Q: The target is a GAF domain-containing protein from Sphingomonas.

Target sequence: MPDPMMVADEPARQDAVDRLDFRSKRWNDRLQGVVERAAELARTPIGAISIIDRARQWMIAKCGDVDGDVPRALSFCALAIHRPGEALVVPDALRDPRFANNPLVAKTPPIRFYVGIPLVDRGGYPLGALCVIDHEARDSLPDLYDLAALAREAERIFVQPN

Starting nanobody, numbered sequentially along the chain: QVQLQESGGGLVQAGGSLRLSCAASGRISSDYLVGWFRQAPGKEREFVATVLWSGGSAVYADFVKGRFTLSRDNAKNMVYLQMNSLKPEDTAVYYCGAEELKGGFINFLRPAYWGQGTQVTVSS

A model of the two together, with the target as the first chain:
Amino acid sequence: MPDPMMVADEPARQDAVDRLDFRSKRWNDRLQGVVERAAELARTPIGAISIIDRARQWMIAKCGDVDGDVPRALSFCALAIHRPGEALVVPDALRDPRFANNPLVAKTPPIRFYVGIPLVDRGGYPLGALCVIDHEARDSLPDLYDLAALAREAERIFVQPN
Amino acid sequence: QVQLQESGGGLVQAGGSLRLSCAASGRISSDYLVGWFRQAPGKEREFVATVLWSGGSAVYADFVKGRFTLSRDNAKNMVYLQMNSLKPEDTAVYYCGAEELKGGFINFLRPAYWGQGTQVTVSS
């Protein structure tokens, strides 16, 4: 079971997050467009872009009602970043042993459906994820290929000067 | 553990139709993504259409929306691709692919299991 606090090369990953300097950037309007398109594409009430910074998840862009600034130990995105070439798919968080006892699944509004596409820097280090979230479980997936295209768009925005 | 075999390819004129079949042997569970990919000469293999084995709507690449329909018969372990209004640009080797959702993760771009492919050639 992957440790959400430790990816394979966490020091290098954190260095990449530090170089992004996301708290000082002003790209939010562009990233807001990405998350809105992701939610629309997936027909979910929530779309978001997260950064996993040390022990916390920060949602630097989001649409919909979600508590995006949470401890890394509770973060779905913190698990997603373990496999930067893949999507994390949680069709029903209550039926997933990694999340069934997670407070975010039990609260109001709950997280029940999650899909996350890791966002990487130019060196391939995962910074966080583009994700779509629903308060209800689902038995079908959104278009993962279009979501990945949106994830690449967010990555291009990350490297642009403000 | 999962083996896939395509059939139904051939030569067809533009505007025509073909139906591809993919027979899966072995056990495909509800946690599999299955579907079709294609590779034209000199190009990388690209996604065409996929669906979760458990159900739900199929997802299609933009270049085939409205022309291709993916269906499955879980009782027979079959996946089908109905290809209508074919264009010369659709000429490629078509592959059936399957990928298990492992620990919640899915490599949707590079499935672990592939068939040998079936050639589709669309003449103008």

A: All structures and binding outcomes here are computational predictions, and none has been measured.

Q: What does Gly103→Lys/Phe108→Tyr do in the nanobody's CDR3?

A: It gives a poorer predicted binder, so the start remains the baseline. Gly103 makes a backbone hydrogen bond to target Arg98, while Phe108 rests against target Ala87, Leu144, Tyr145 and Ala148. The variant cannot be placed reliably. Lysine may be repelled by the arginine, or the added hydroxyl may suit that largely nonpolar patch badly.

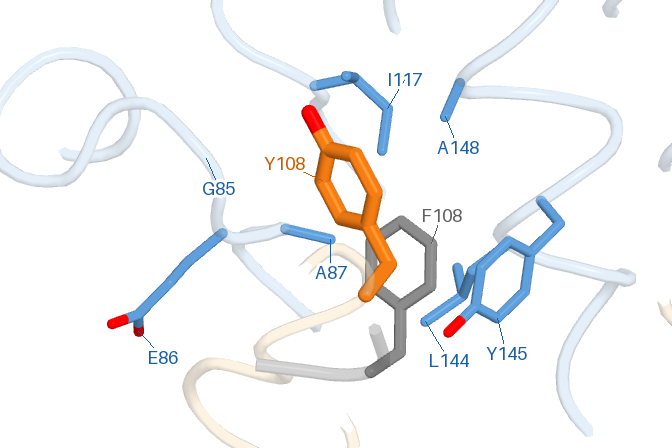
Phe108→Tyr near target Ala87, Leu144, Tyr145 and Ala148, with the old side chain gray, the new one orange and target residues blue. In every panel, a dashed line is a polar contact in that particular model; the text counts only contacts that most of the models share.

Q: And Gly104→Ala/Phe108→Leu?

A: Predicted affinity is lower, with no dependable pose. Gly104 pairs backbone to backbone with Val89 on a target strand, where a methyl group might interfere. Leucine may also fill Phe108's patch less fully, but the two effects cannot be separated.

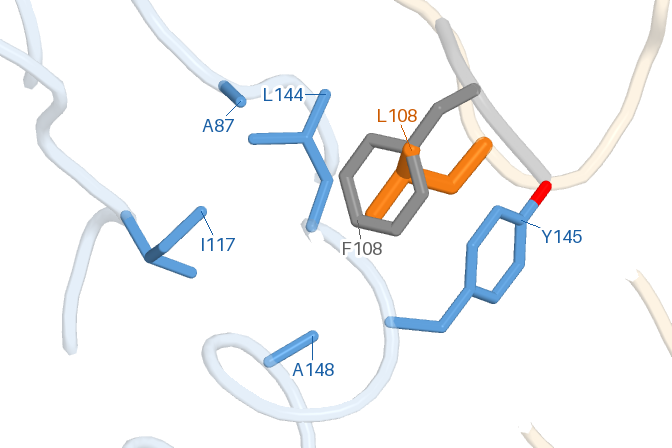
Phe108→Leu beside target Ala87, Ile117, Leu144, Tyr145 and Ala148.

Q: What about Leu52→Tyr/Gly56→Glu in CDR2?

A: This underperforms in silico. Leu52 lies against target Ser140 and Leu141, and Gly56 grazes Ser140. The new arrangement is uncertain, but both replacements add bulk, and glutamate brings negative charge toward a target loop containing Asp139 and Asp143.

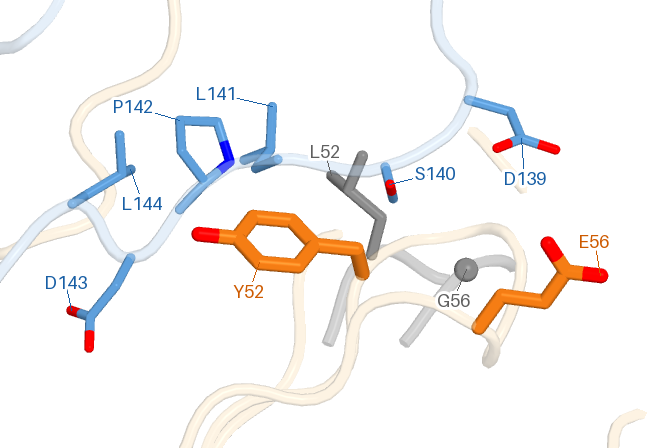
Leu52→Tyr/Gly56→Glu laid onto the earlier pose, by target Asp139 through Leu144.

Q: How does Glu99→Asp fare in CDR3?

A: It is a better predicted binder and becomes the baseline. Neither residue keeps steady contact with the target, and binder Leu52 loses its packing against target Ser140, so contacts don't explain the gain. The shorter side chain might influence the loop's shape.

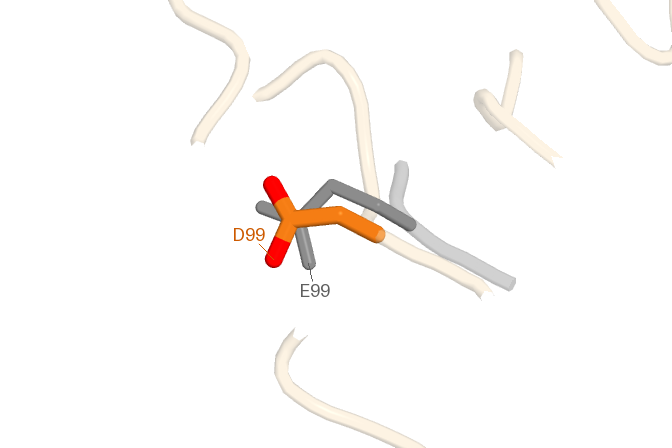
Glu99→Asp, with no target residue near enough to draw.

Q: With Asp99 in place, what comes of Gly103→Asp/Phe105→Arg?

A: Predicted affinity is much lower, and no trustworthy pose emerges. In the baseline, Gly103 bonds to target Arg98, and Phe105 nestles among target Leu79, Ala80, Arg83 and Leu88. Arginine would put positive charge among nonpolar groups and beside another arginine, a plausible cost, though aspartate's share is unresolved.

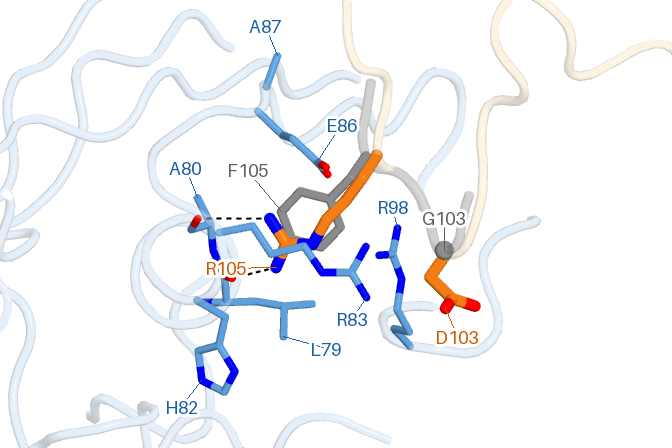
Gly103→Asp/Phe105→Arg near target Leu79, Ala80, Arg83 and Arg98.

Q: What does Leu52→Phe/Val59→Arg do?

A: It makes a far poorer predicted binder. These CDR2 residues sit against target Leu141 and Asp143, respectively. Arginine could in principle pair with that aspartate, but the model finds no convincing complex. One or both larger side chains may crowd the target loop.

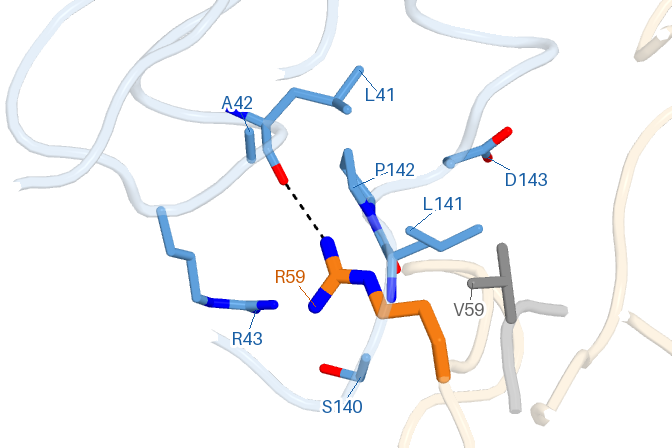
Val59→Arg near target Arg43 and Ser140 through Asp143.

Q: And Thr50→Asp/Leu52→Met?

A: The design underperforms in silico, leaving its placement unclear. Thr50, also in CDR2, just brushes target Tyr145. A charge there may be costly to shield from water, or flexible methionine may fit target Leu141 less well than leucine does.

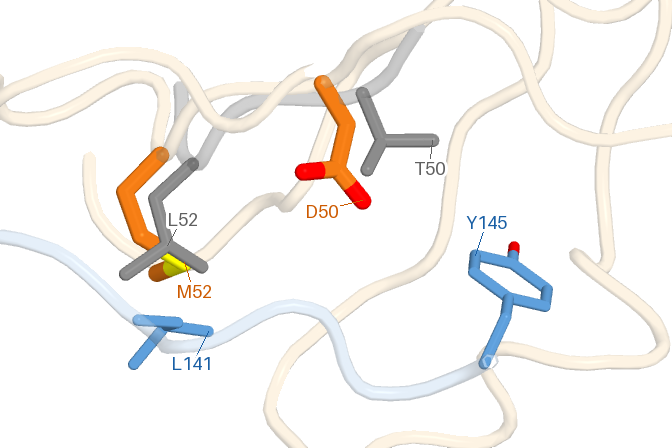
Thr50→Asp/Leu52→Met beside target Leu141 and Tyr145.

Q: What happens with Leu33→Pro/Leu52→Val?

A: Predicted affinity is far lower, without a reliable pose. Leu33 in CDR1 lightly contacts target Leu141 and Tyr145. Proline could distort the binder's backbone, while valine may fall short of Leu141. Every design changing Leu52 has also carried another replacement, so its own role stays uncertain.

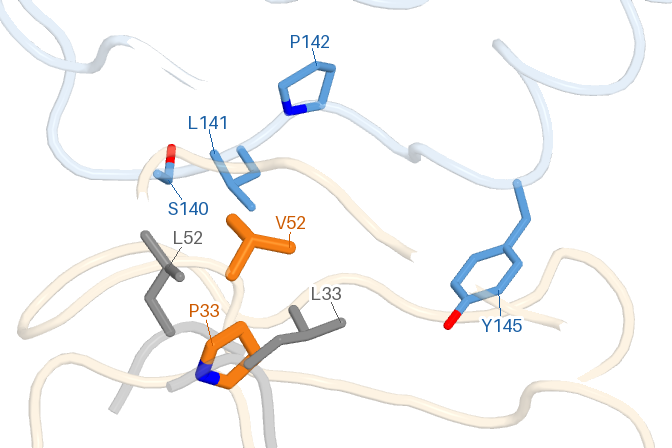
Leu33→Pro/Leu52→Val laid onto the earlier pose, near target Ser140, Leu141, Pro142 and Tyr145.

Q: What about Val59→Tyr alone?

A: It underperforms badly in silico, and here one replacement is responsible. Valine fits against target Asp143, whereas the tyrosine design has no credible placement. Together with the arginine design, this suggests limited room at position 59.

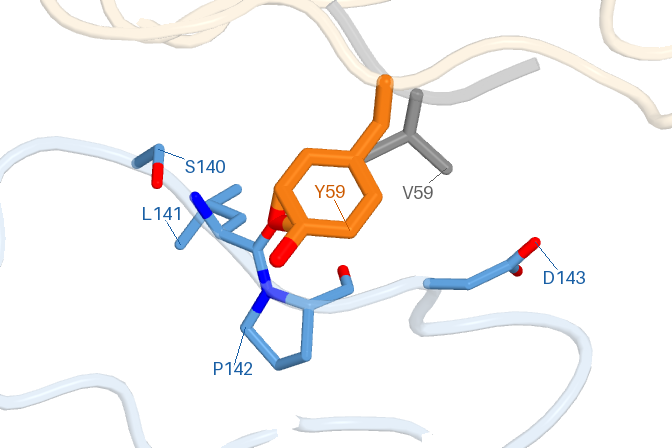
Val59→Tyr beside target Ser140, Leu141, Pro142 and Asp143.

Q: How does Thr50→Leu/Phe105→Met compare?

A: It is a much poorer predicted binder, with an unresolved pose. Methionine is nonpolar but lacks the flat ring that Phe105 sets between target Leu79, Arg83 and Leu88. Alternatively, leucine may be too bulky where Thr50 skims target Tyr145.

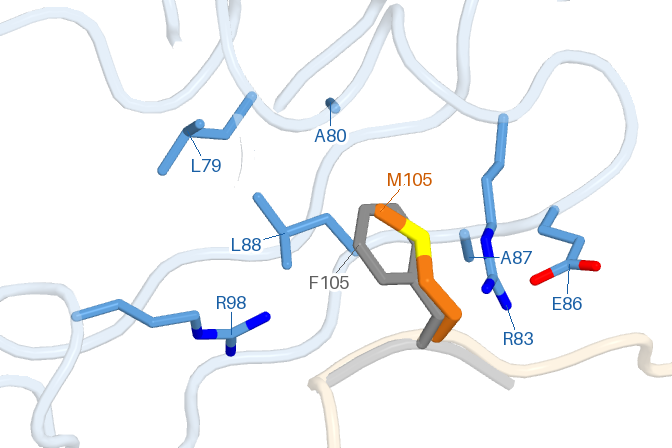
Phe105→Met among target Leu79, Ala80, Arg83 and Leu88.

Q: What does Gly103→Asp/Pro111→Leu do?

A: Predicted affinity is much higher, making this the baseline. Asp103 retains the backbone hydrogen bond to target Arg98, and its charge probably suits the neighborhood of Arg83 and Arg98. Leu111 in CDR3 brushes target Tyr145, where proline had no steady contact, and binder Val59 gains packing against target Pro142. Either replacement could drive the gain, but Phe105→Arg now looks the likelier cause of the earlier Asp103 design's setback.

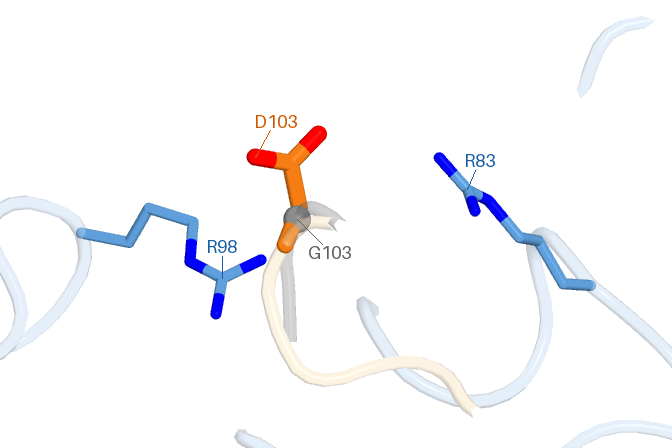
Gly103→Asp near target Arg83 and Arg98.

Q: From there, what about Ser57→Asp/Leu109→Ser?

A: This is a poorer predicted binder. Leu109 in CDR3 leans on target Tyr145, which serine only grazes, so lost hydrophobic contact is a likely cost. In CDR2, Asp57 keeps serine's faint contact with target Ser140 but loses that with Asp139, perhaps through charge repulsion.

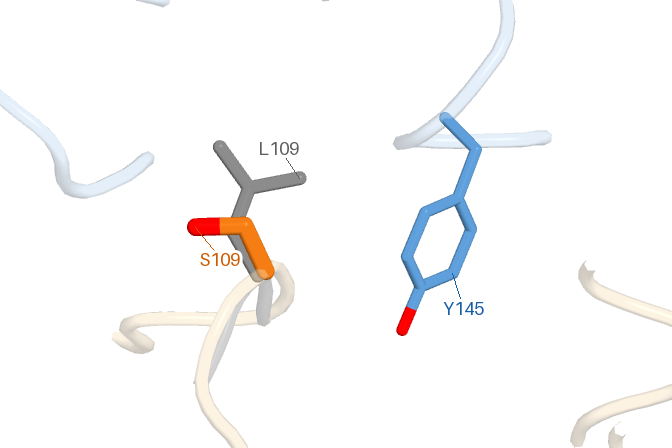
Leu109→Ser beside target Tyr145.

Q: And Lys102→Gln/Ile106→Phe?

A: It underperforms by a wide margin in silico and cannot be positioned with confidence. Lys102 has only marginal contact with target Arg83, but Ile106 pairs its backbone with target Ala87. Beta-branched isoleucine favors an extended backbone, so phenylalanine may disturb that pairing, though glutamine could contribute.

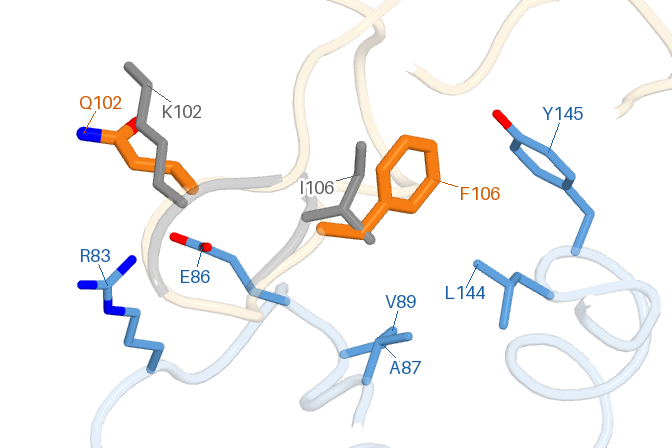
Lys102→Gln/Ile106→Phe near target Arg83, Glu86, Ala87 and Val89.

Q: What does Asp103→Ala do by itself?

A: Predicted affinity is far lower, and the pose becomes unreliable. Alanine could still offer a backbone hydrogen bond to target Arg98, so the aspartate side chain appears to matter, probably through its charge near the target's arginines or its effect on loop shape.

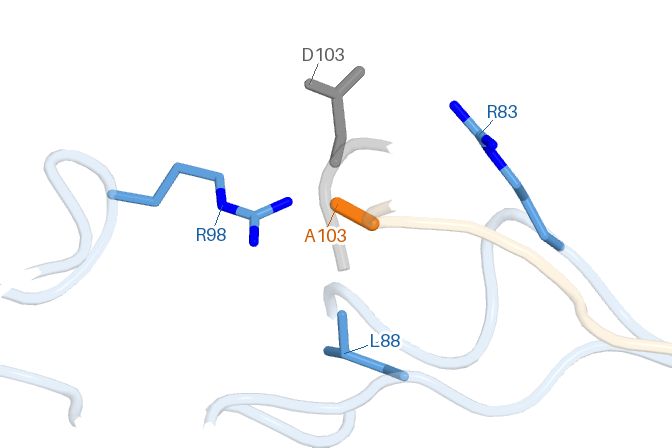
Asp103→Ala laid onto the earlier pose, near target Arg83, Leu88 and Arg98.

Q: What about Phe105→Tyr?

A: It is a poorer predicted binder. Tyrosine adds a hydrogen bond to the backbone of target Leu79 and still contacts Leu79, Arg83 and Leu88, but loses packing against Ala80 and Glu86. Binder Phe108 gains contact with target Ile117, while binder Lys65 approaches the like-charged target Arg43. The hydroxyl may shift the fit at a cost the new bond cannot repay.

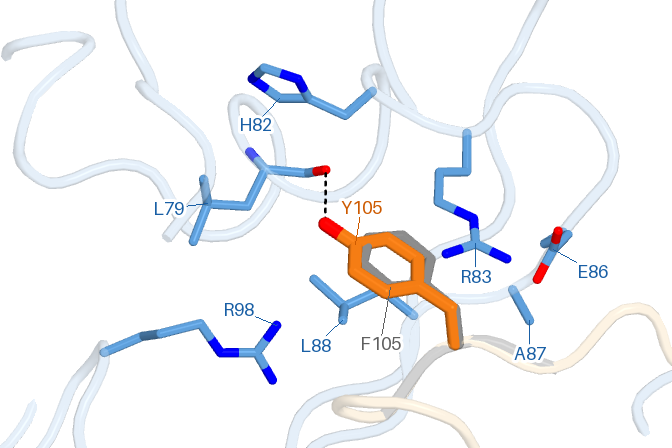
Phe105→Tyr among target Leu79, Arg83, Glu86 and Leu88.

Q: How does Leu101→Ile/Lys102→Arg fare?

A: It outperforms the baseline in silico and replaces it. Ile101 sits against target Val89 as leucine did, and Arg102, like lysine, only skims target Arg83. Binder Phe108 gains contact with target Glu86, and binder Asp62 is no longer close to the like-charged target Asp146. A subtle repositioning may explain the gain, which neither replacement can claim alone.

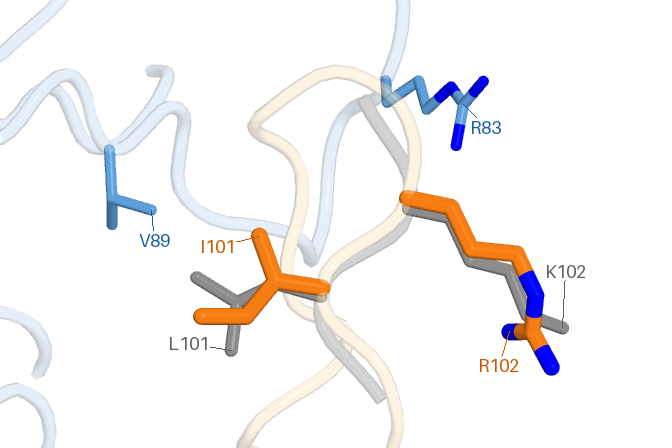
Leu101→Ile/Lys102→Arg near target Arg83 and Val89.

Q: Which design is best overall?

A: That last one, carrying Glu99→Asp/Leu101→Ile/Lys102→Arg/Gly103→Asp/Pro111→Leu. It is a far better predicted binder than the start, and its confidently modelled interface includes a salt bridge from binder Asp103 to target Arg83.

Final sequence: QVQLQESGGGLVQAGGSLRLSCAASGRISSDYLVGWFRQAPGKEREFVATVLWSGGSAVYADFVKGRFTLSRDNAKNMVYLQMNSLKPEDTAVYYCGADEIRDGFINFLRLAYWGQGTQVTVSS

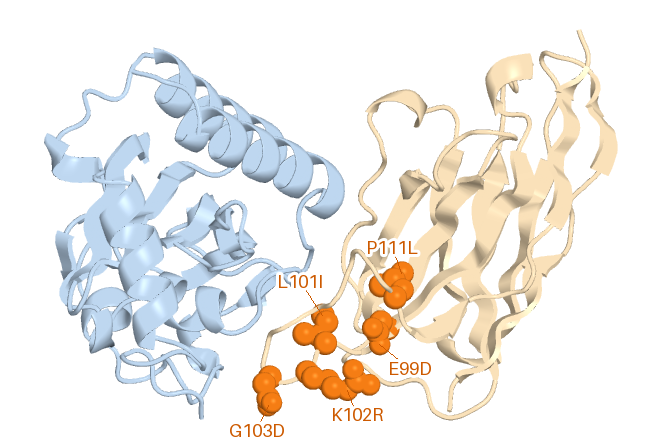
The whole final complex, with the target pale blue, the binder pale orange and side chains differing from the start as orange spheres.

Q: What does this target want from a binder?

A: The predictions favor a CDR3 that pairs its backbone with the target's Ala87–Val89 strand through Gly104 and Ile106. They favor aspartate at binder position 103, beside target Arg83 and Arg98, and phenylalanine at 105 and 108, against the target's Leu79/Leu88 and Leu144/Tyr145/Ala148 patches. Nonpolar binder residues complete the modelled interface: Phe37, Phe47 and Leu109 on target Tyr145, Ile101 on Val89, Leu52 on Leu141, and compact Val59 on Pro142 and Asp143.

The clearest replacements to avoid, each tested alone, are tyrosine at 59 or 105 and alanine at 103. Paired replacements also argue, less decisively, against changing binder positions 50, 52, 104, 106 and 108 or putting a small polar residue at 109.